# Designing a minibinder against GlpE

A phenylalanine on a strand stands out among the mostly small or polar residues of this site on the thiosulfate sulfurtransferase GlpE. A 70-residue minibinder faces the site with its second and third helices.

Target sequence: MTQHQPLLTPATDAGDRVAAGAFLVDDRSAGGRASAGAIPGATVTDREDLDAIFGSVAAPAVSLDTPIVVVCGSERGSGPVAEALAARGYTNVSHVEGGFPAWRDAGLPAEPGADAEGEPASSGPHEPVRQRA

Starting binder: PNYAKAFEKLPPQDKRIFEAMLRLVIAGIKKGRAREIYRENRREFQRSEPLRILLKLVERIIEEGEKALQ

The two are predicted to dock like this:
């Protein structure tokens, strides 16, 4: 019954929420993740499968106050998902201003994509040097 | 490995992530997308021993679910 407005937050705020235990959802297509880069720690899903993860309006599958962060290629993609979650009764939903590019630019955990279409390096080791296991 | 014991060892965030993956996989079986969902999400389950154990449970569920559709 209660509608809670989703928050559009900077990527750094989203990163802090995830570090504090927020449920991170990546709503990008498989192709978009392969080309732009994957996010470690995210549950990868699409909009059609929200009921599988979160339940229906009548029967939520996750506590309604669970912090949820949604990431897509932009807030244009994540906004409808965030609103759909709010409409299901979730009261602590946010999504990322600038989408995955902003997430990566903030230095948050991300794997490089095949295209490397995001920011050309801000030069430096945002990602750890890979080591042989 | 005891799957229930592995689940109980998880922090609350990881419990939610595992439960979400399991639900996605089950929903994906009849759509023929369960293995894709598994592949897209499996990396997240290699971070700790309890998660690696639970990933084996997901693999069994996919196998059994796909057999049930044949």
């Amino acid at each position: 019954m209660t509608q809670h407005q989703p928050l559009l937050t900077p990527a750094t705020d989203a990163g802090d929420r995830v570090a504090a235990g927020a449920f991170l959802v990546d709503d990008r297509s498989a192709g978009g993740r392969a080309s732009a880069g994957a996010i470690p720690g995210a549950t990868v899903t699409d909009r059609e499968d929200l009921d599988a993860i979160f339940g229906s309006v009548a029967a939520p599958a996750v506590s309604l106050d669970t912090p949820i962060v949604v990431v897509c290629g932009s807030e244009r993609g994540s906004g409808p998902v965030a609103e759909a979650l709010a409409a299901r009764g979730y009261t602590n939903v946010s999504h990322v201003e600038g989408g995955f590019p902003a997430w990566r630019d903030a230095g948050l955990p991300a794997e490089p994509g095949a295209d490397a279409e995001g920011e050309p390096a801000s030069s430096g080791p945002h990602e750890p040097v890979r080591q042989r296991a | 490995p005891n799957y229930a014991k592995a689940f109980e060892k998880l922090p609350p965030q990881d419990k939610r992530i595992f439960e979400a993956m399991l639900r996605l996989v089950i929903a994906g079986i009849k759509k023929g997308r369960a293995r894709e969902i598994y592949r897209e999400n499996r990396r997240e389950f290699q971070r700790s021993e309890p998660l690696r154990i639970l990933l084996k449970l997901v693999e069994r569920i996919i196998e059994e679910g796909e057999k049930a559709l044949q």

All structures and changes in binding described here are predictions, not measurements. Each step edits the reference, meaning the best binder so far, which at first is the starting design.

## Step 1: R23I and E44Y

Binder Arg23 rests against target Ala52 and Ile53, while binder Glu44 touches target Pro40 and hydrogen-bonds to the Gly41 backbone. Can uncharged residues replace them?

Result: The variant is predicted to bind more weakly. It has no reliable modelled placement, so a lost backbone bond is only a possible cause.

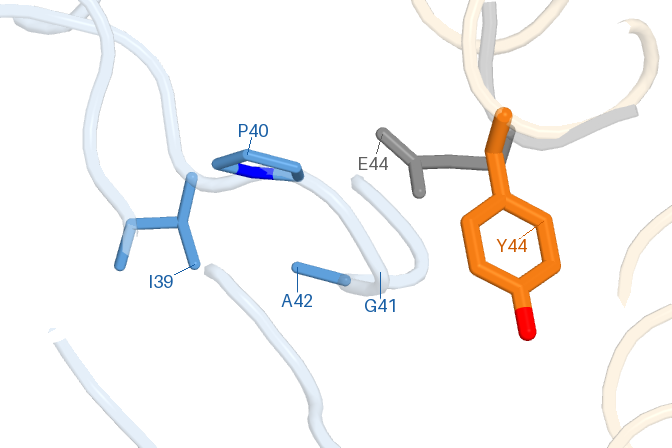
E44Y overlaid on the reference pose, with the old side chain gray, the new one orange and target Ile39 to Ala42 blue. The close-ups each come from a single predicted structure, whose polar contacts are dashed; the text goes by what most predictions agree on, which may be fewer bonds.

## Step 2: R33H and N41I

On helix 3, binder Arg33 forms salt bridges with target Asp46 and Asp49, and binder Asn41 hydrogen-bonds to the target's Val44 backbone. What happens with histidine and isoleucine?

Result: The predicted effect is negative. The pose is uncertain, but mostly neutral histidine and nonpolar isoleucine probably give up those interactions.

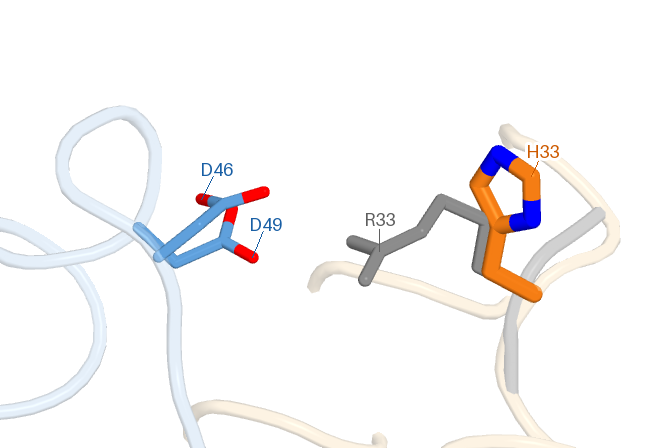
R33H overlaid on the reference pose near target Asp46 and Asp49.

## Step 3: R23S and R33H

Binder Arg23 meets target Ala52 and Ile53, and binder Arg33 pairs with the two aspartates. What follows from replacing both arginines?

Result: Predicted binding weakens, with no dependable pose. Reduced reach and positive charge may both matter.

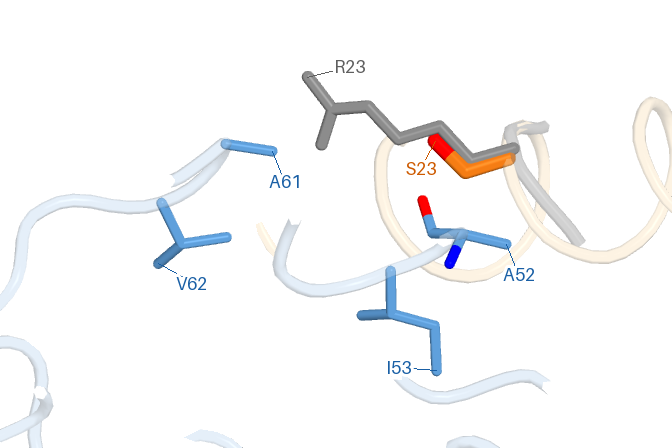
R23S overlaid on the reference pose near target Ala52 and Ile53.

## Step 4: Q13K and A20M

On helix 2, binder Gln13 touches target Gly21, and binder Ala20 sits against target Phe23 and Ile53. How do longer side chains fare?

Result: This design is predicted to bind more weakly. Its contacts are unclear, though methionine may crowd a space that suits alanine.

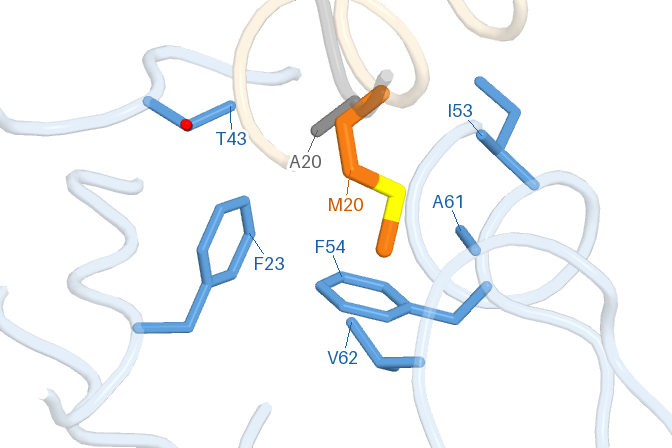
A20M with target Phe23, Thr43 and Ile53.

## Step 5: L24Q and R43H

Binder Leu24 lies against target Thr45, Asp49 and Ile53, while binder Arg43 forms a salt bridge with target Glu111. What do glutamine and histidine do here?

Result: The predicted effect is negative, and the placement is unresolved. Glutamine may spoil leucine's nonpolar packing, but neither edit is tested alone.

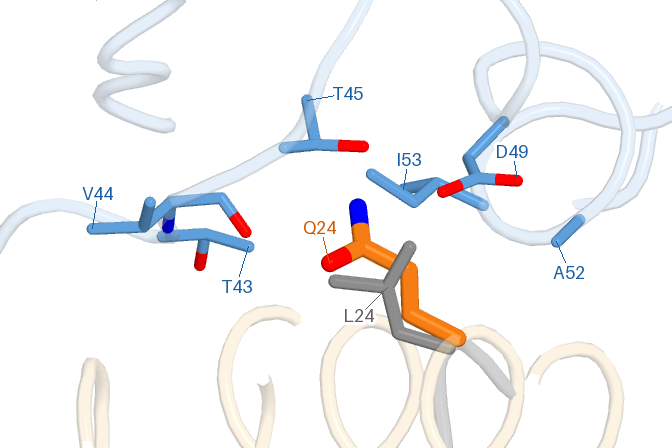
L24Q overlaid on the reference pose near target Thr45, Asp49 and Ile53.

## Step 6: I17Y and N41F

Binder Ile17 grazes target Gly41 and Thr43, and binder Asn41 bonds to the target's Val44 backbone. What if both become aromatic?

Result: The binder is predicted to bind more weakly. No trustworthy pose emerges, but phenylalanine's side chain cannot hydrogen-bond, which may contribute.

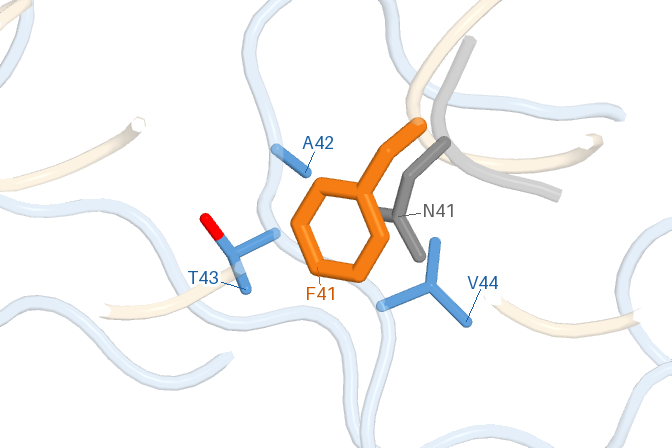
N41F overlaid on the reference pose near target Ala42, Thr43 and Val44.

## Step 7: N41Q and R52E

N41Q lengthens the binder amide that meets target Val44. R52E reverses a charge on binder helix 4, which makes no lasting target contact at that position. How does binding respond?

Result: The predicted effect is negative, with no clear pose to explain it. The amide may need an exact reach, or the charge reversal may act indirectly.

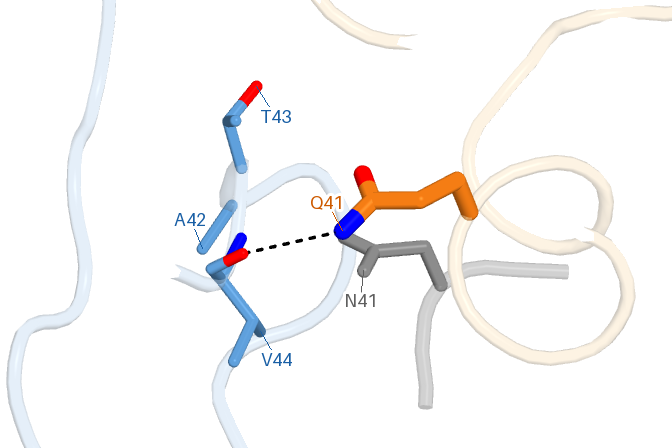
N41Q with target Ala42, Thr43 and Val44.

## Step 8: R33N and N41M

Binder Arg33 engages target Asp46 and Asp49, and binder Asn41 the target's Val44 backbone. Can asparagine and methionine serve instead?

Result: Weaker binding is predicted. The geometry is uncertain, though losing these polar links is plausible, as in step 2.

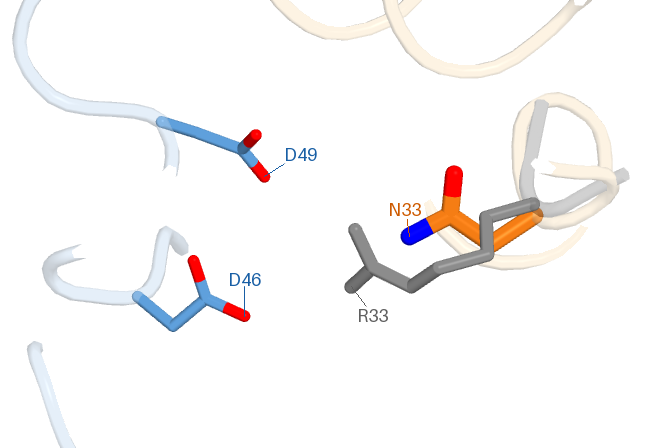
R33N overlaid on the reference pose near target Asp46 and Asp49.

## Step 9: L24Q and E40F

Binder Leu24 covers target Thr45, Asp49 and Ile53, while binder Glu40 pairs with the target's own Arg33 and touches its Val44. What if the first turns polar and the second nonpolar?

Result: The variant is predicted to bind more weakly and cannot be placed reliably. Poorer packing or the loss of a polar partner for target Arg33 could be responsible.

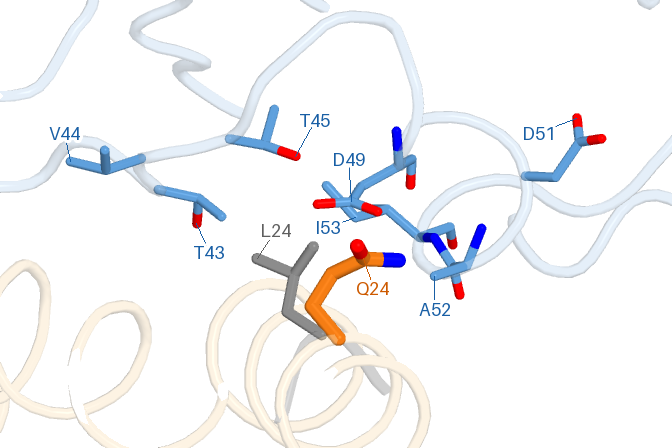
L24Q overlaid on the reference pose near target Thr45, Asp49 and Ile53.

## Step 10: Q13H and A20L

Binder Gln13 contacts target Gly21, and binder Ala20 faces target Phe23 and Ile53. How do a ring and a branched chain compare?

Result: The predicted effect is negative. The pose is doubtful, but crowding at binder position 20 would fit both this step and step 4.

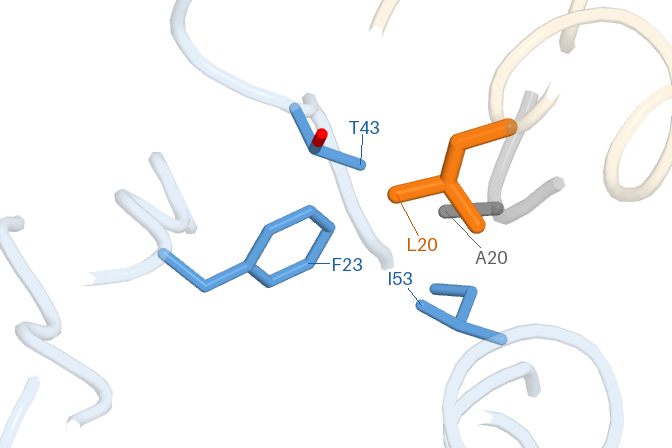
A20L with target Phe23, Thr43 and Ile53.

## Step 11: Q13D and R43A

Binder Gln13 reaches target Gly21, and binder Arg43 pairs with target Glu111. What does shortening both do?

Result: The design is predicted to bind more weakly, so the start remains the reference. Its contacts are unresolved, though alanine presumably leaves target Glu111 without a partner.

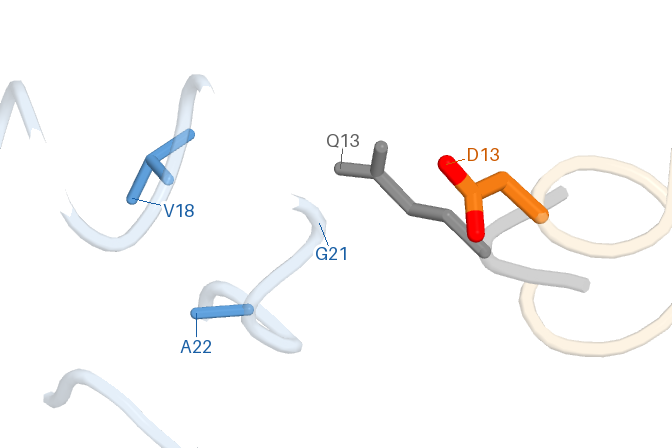
Q13D with target Val18, Gly21 and Ala22.

## Step 12: I17F and E40N

Binder Ile17 only brushes target Gly41 and Thr43, while binder Glu40 touches target Val44 and forms a salt bridge with target Arg33. What do phenylalanine and asparagine bring?

Result: This variant is predicted to bind more tightly and becomes the reference. Binder Phe17 lies against target Thr43, and binder Asn40 hydrogen-bonds to target Arg33 while touching it and Val44. Elsewhere, binder Arg33 trades target Asp46 for Glu48, and binder Gln13 leaves target Gly21. The ring may supply fuller packing while the amide preserves a polar link, but their effects cannot be separated.

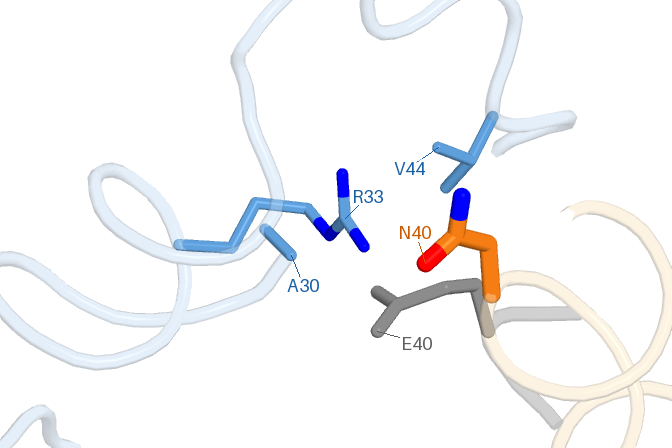
E40N with target Ala30, Arg33 and Val44.

## Step 13: R16L and I37L

Binder Arg16 bonds to the target's Gly21 backbone and touches its Thr66, whereas binder Ile37 has no steady partner on the target. What if both become leucine?

Result: The predicted effect is positive, and both edits carry forward. Binder Leu16 settles against target Phe23, and binder Leu37 grazes target Asp49. Binder Gln13 and Arg33 regain target Gly21 and Asp46 respectively, and binder Arg23 bonds to the target's Ala52 backbone. Covering the aromatic ring with a nonpolar side chain is one plausible contribution among these changes.

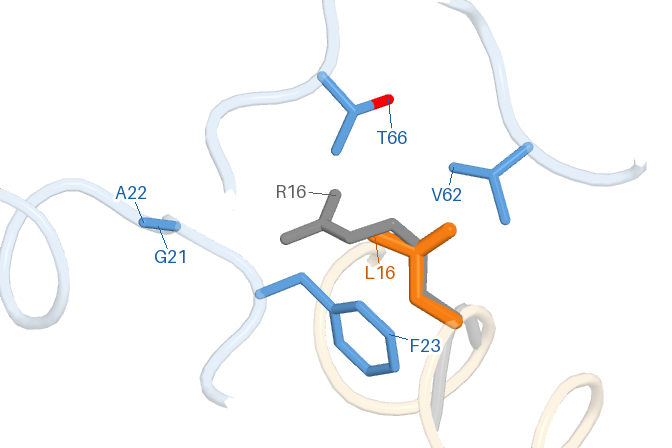
R16L with target Gly21, Phe23 and Thr66.

## Step 14: M21V and R43H

Binder Met21 makes no persistent target contact, and binder Arg43 still pairs with target Glu111. How do valine and histidine fare?

Result: Predicted to bind more tightly, this design becomes the reference. Binder Val21 lightly touches target Thr43, and binder His43 hydrogen-bonds to target Glu111, so a salt bridge seems unnecessary there. Step 5 also contains R43H, suggesting that its loss comes from L24Q or the different surrounding sequence.

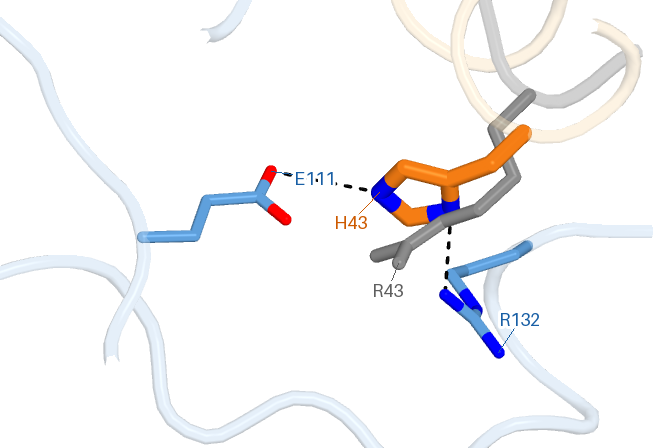
R43H with target Glu111 and Arg132.

## Step 15: F17I and R23I

Binder Phe17 rests on target Thr43. Binder Arg23 now bonds to the backbone of target Ala52 and Ile53 and touches Ala61. Can isoleucine fill both roles?

Result: The variant is predicted to bind far more weakly, with no reliable pose. It probably sacrifices both ring packing and backbone bonds.

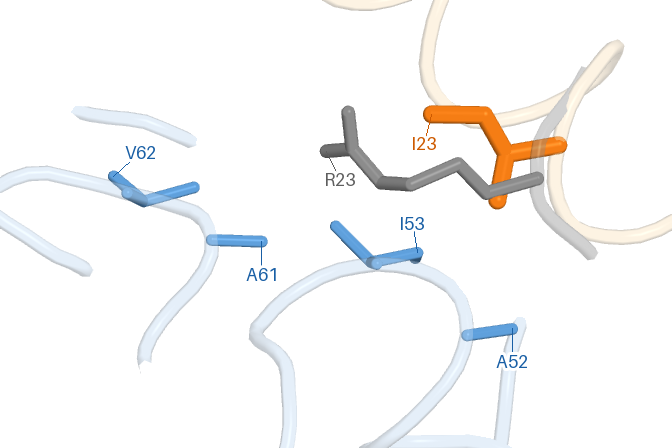
R23I with target Ala52, Ile53 and Ala61.

## Step 16: F17H and R23I

Histidine keeps a ring where binder Phe17 meets target Thr43, while isoleucine replaces binder Arg23 beside target Ala52 and Ile53. What does this pairing do?

Result: The predicted effect is strongly negative. The placement is again uncertain, and a polar ring seems unable to rescue a design lacking that arginine.

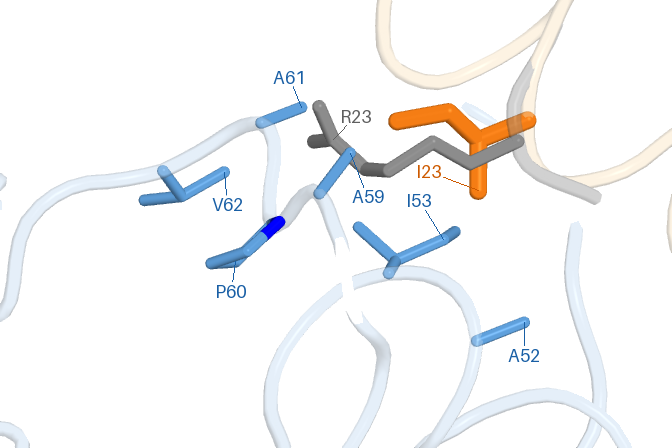
R23I with target Ala52, Ile53 and Ala59 to Val62.

## Step 17: L16N and F17H

Binder Leu16 and Phe17 cover target Phe23 and Thr43 respectively. What happens with polar residues of similar size?

Result: This design is predicted to bind much more weakly. Binder Asn16 scarcely reaches target Phe23, while binder His17 touches and hydrogen-bonds to target Thr43. The new bond apparently cannot repay the lost nonpolar contact, even with binder Arg23 retained.

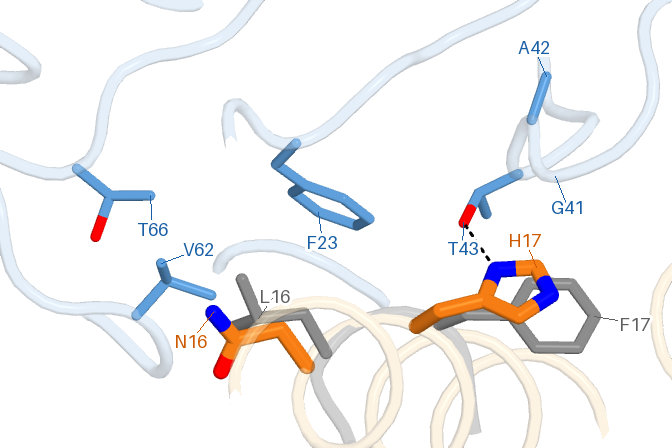
L16N and F17H with target Phe23 and Thr43.

## Step 18: F17H and R23N

Binder Phe17 meets target Thr43, and binder Arg23 bonds to the backbone of target Ala52 and Ile53. How do two smaller hydrogen-bonding residues compare?

Result: The predicted effect is large and negative. Binder His17 bonds to the backbone of target Gly41 and Ala42 and contacts Thr43, but binder Asn23 only skims target Ala52. Asparagine is probably too short to reproduce arginine's bonds.

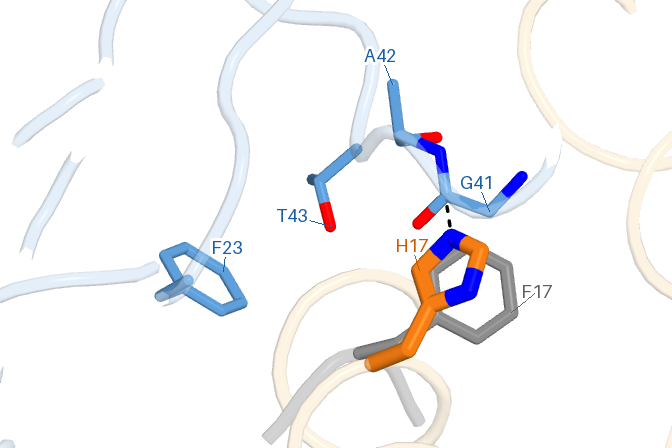
F17H with target Phe23, Gly41, Ala42 and Thr43.

## Step 19: Q13H and Q46V

Binder Gln13 now bonds to the backbone of target Val18 and Ala22 and lies against Gly21 and Ala22. Binder Gln46 has no stable target contact. What comes of replacing both glutamines?

Result: The variant is predicted to bind more weakly, and the reference stands. Binder His13 keeps only the contact with target Gly21, binder Val46 stays unengaged, and binder His43 loses its bond to target Glu111. The missing hydrogen bonds are a likely cause.

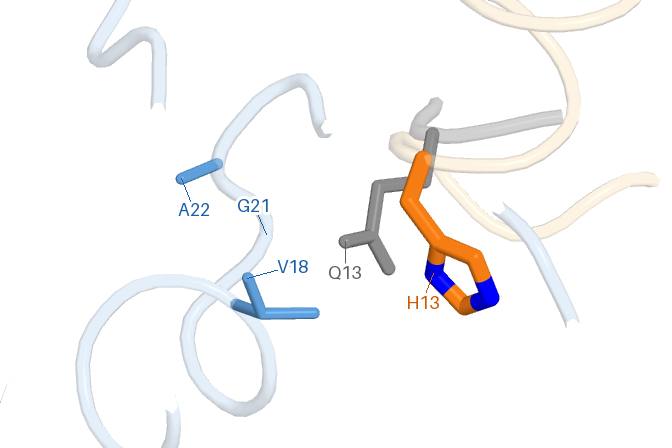
Q13H with target Val18, Gly21 and Ala22.

## The overall design and what GlpE favors

The best design is the reference from step 14. It carries R16L, I17F, M21V, I37L, E40N and R43H, has a confidently modelled interface, and is predicted to bind far more tightly than the start.

Final binder: PNYAKAFEKLPPQDKLFFEAVLRLVIAGIKKGRARELYRNNRHEFQRSEPLRILLKLVERIIEEGEKALQ

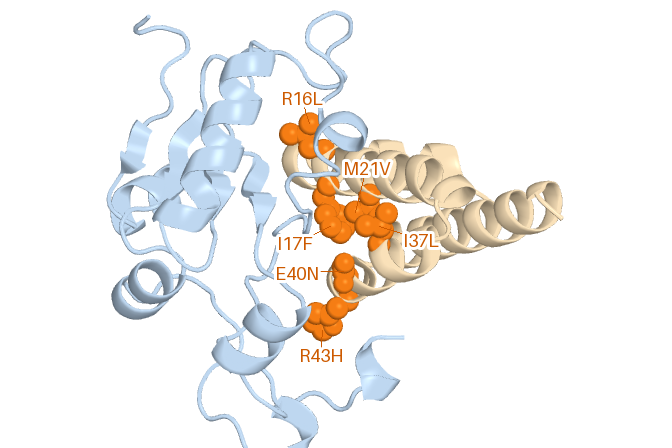
The final complex, with the target pale blue, the binder pale orange and side chains that differ from the start as orange spheres.

Because edits come in pairs, preferences at single positions are inferences. On binder helix 2, the predictions favor a nonpolar patch: Leu16 on target Phe23, Phe17 on target Thr43, small Ala20 against target Phe23 and Ile53, and Leu24 on target Asp49 and Ile53. Long polar side chains, binder Gln13 and Arg23, reach from that helix to the target backbone.

On helix 3, they favor polar partners: binder Arg33 for target Asp49, binder Asn40 for target Arg33, and binder His43 for target Glu111. Binder Asn41 and Glu44 bond to the backbone at target Val44 and Gly41 respectively, although that glutamate sits near the like-charged target Glu111.

In the binder, the predictions argue against bulk at position 20, polar replacements at 16, 17 and 24, and giving up Gln13, Arg23, Arg33 or Asn41.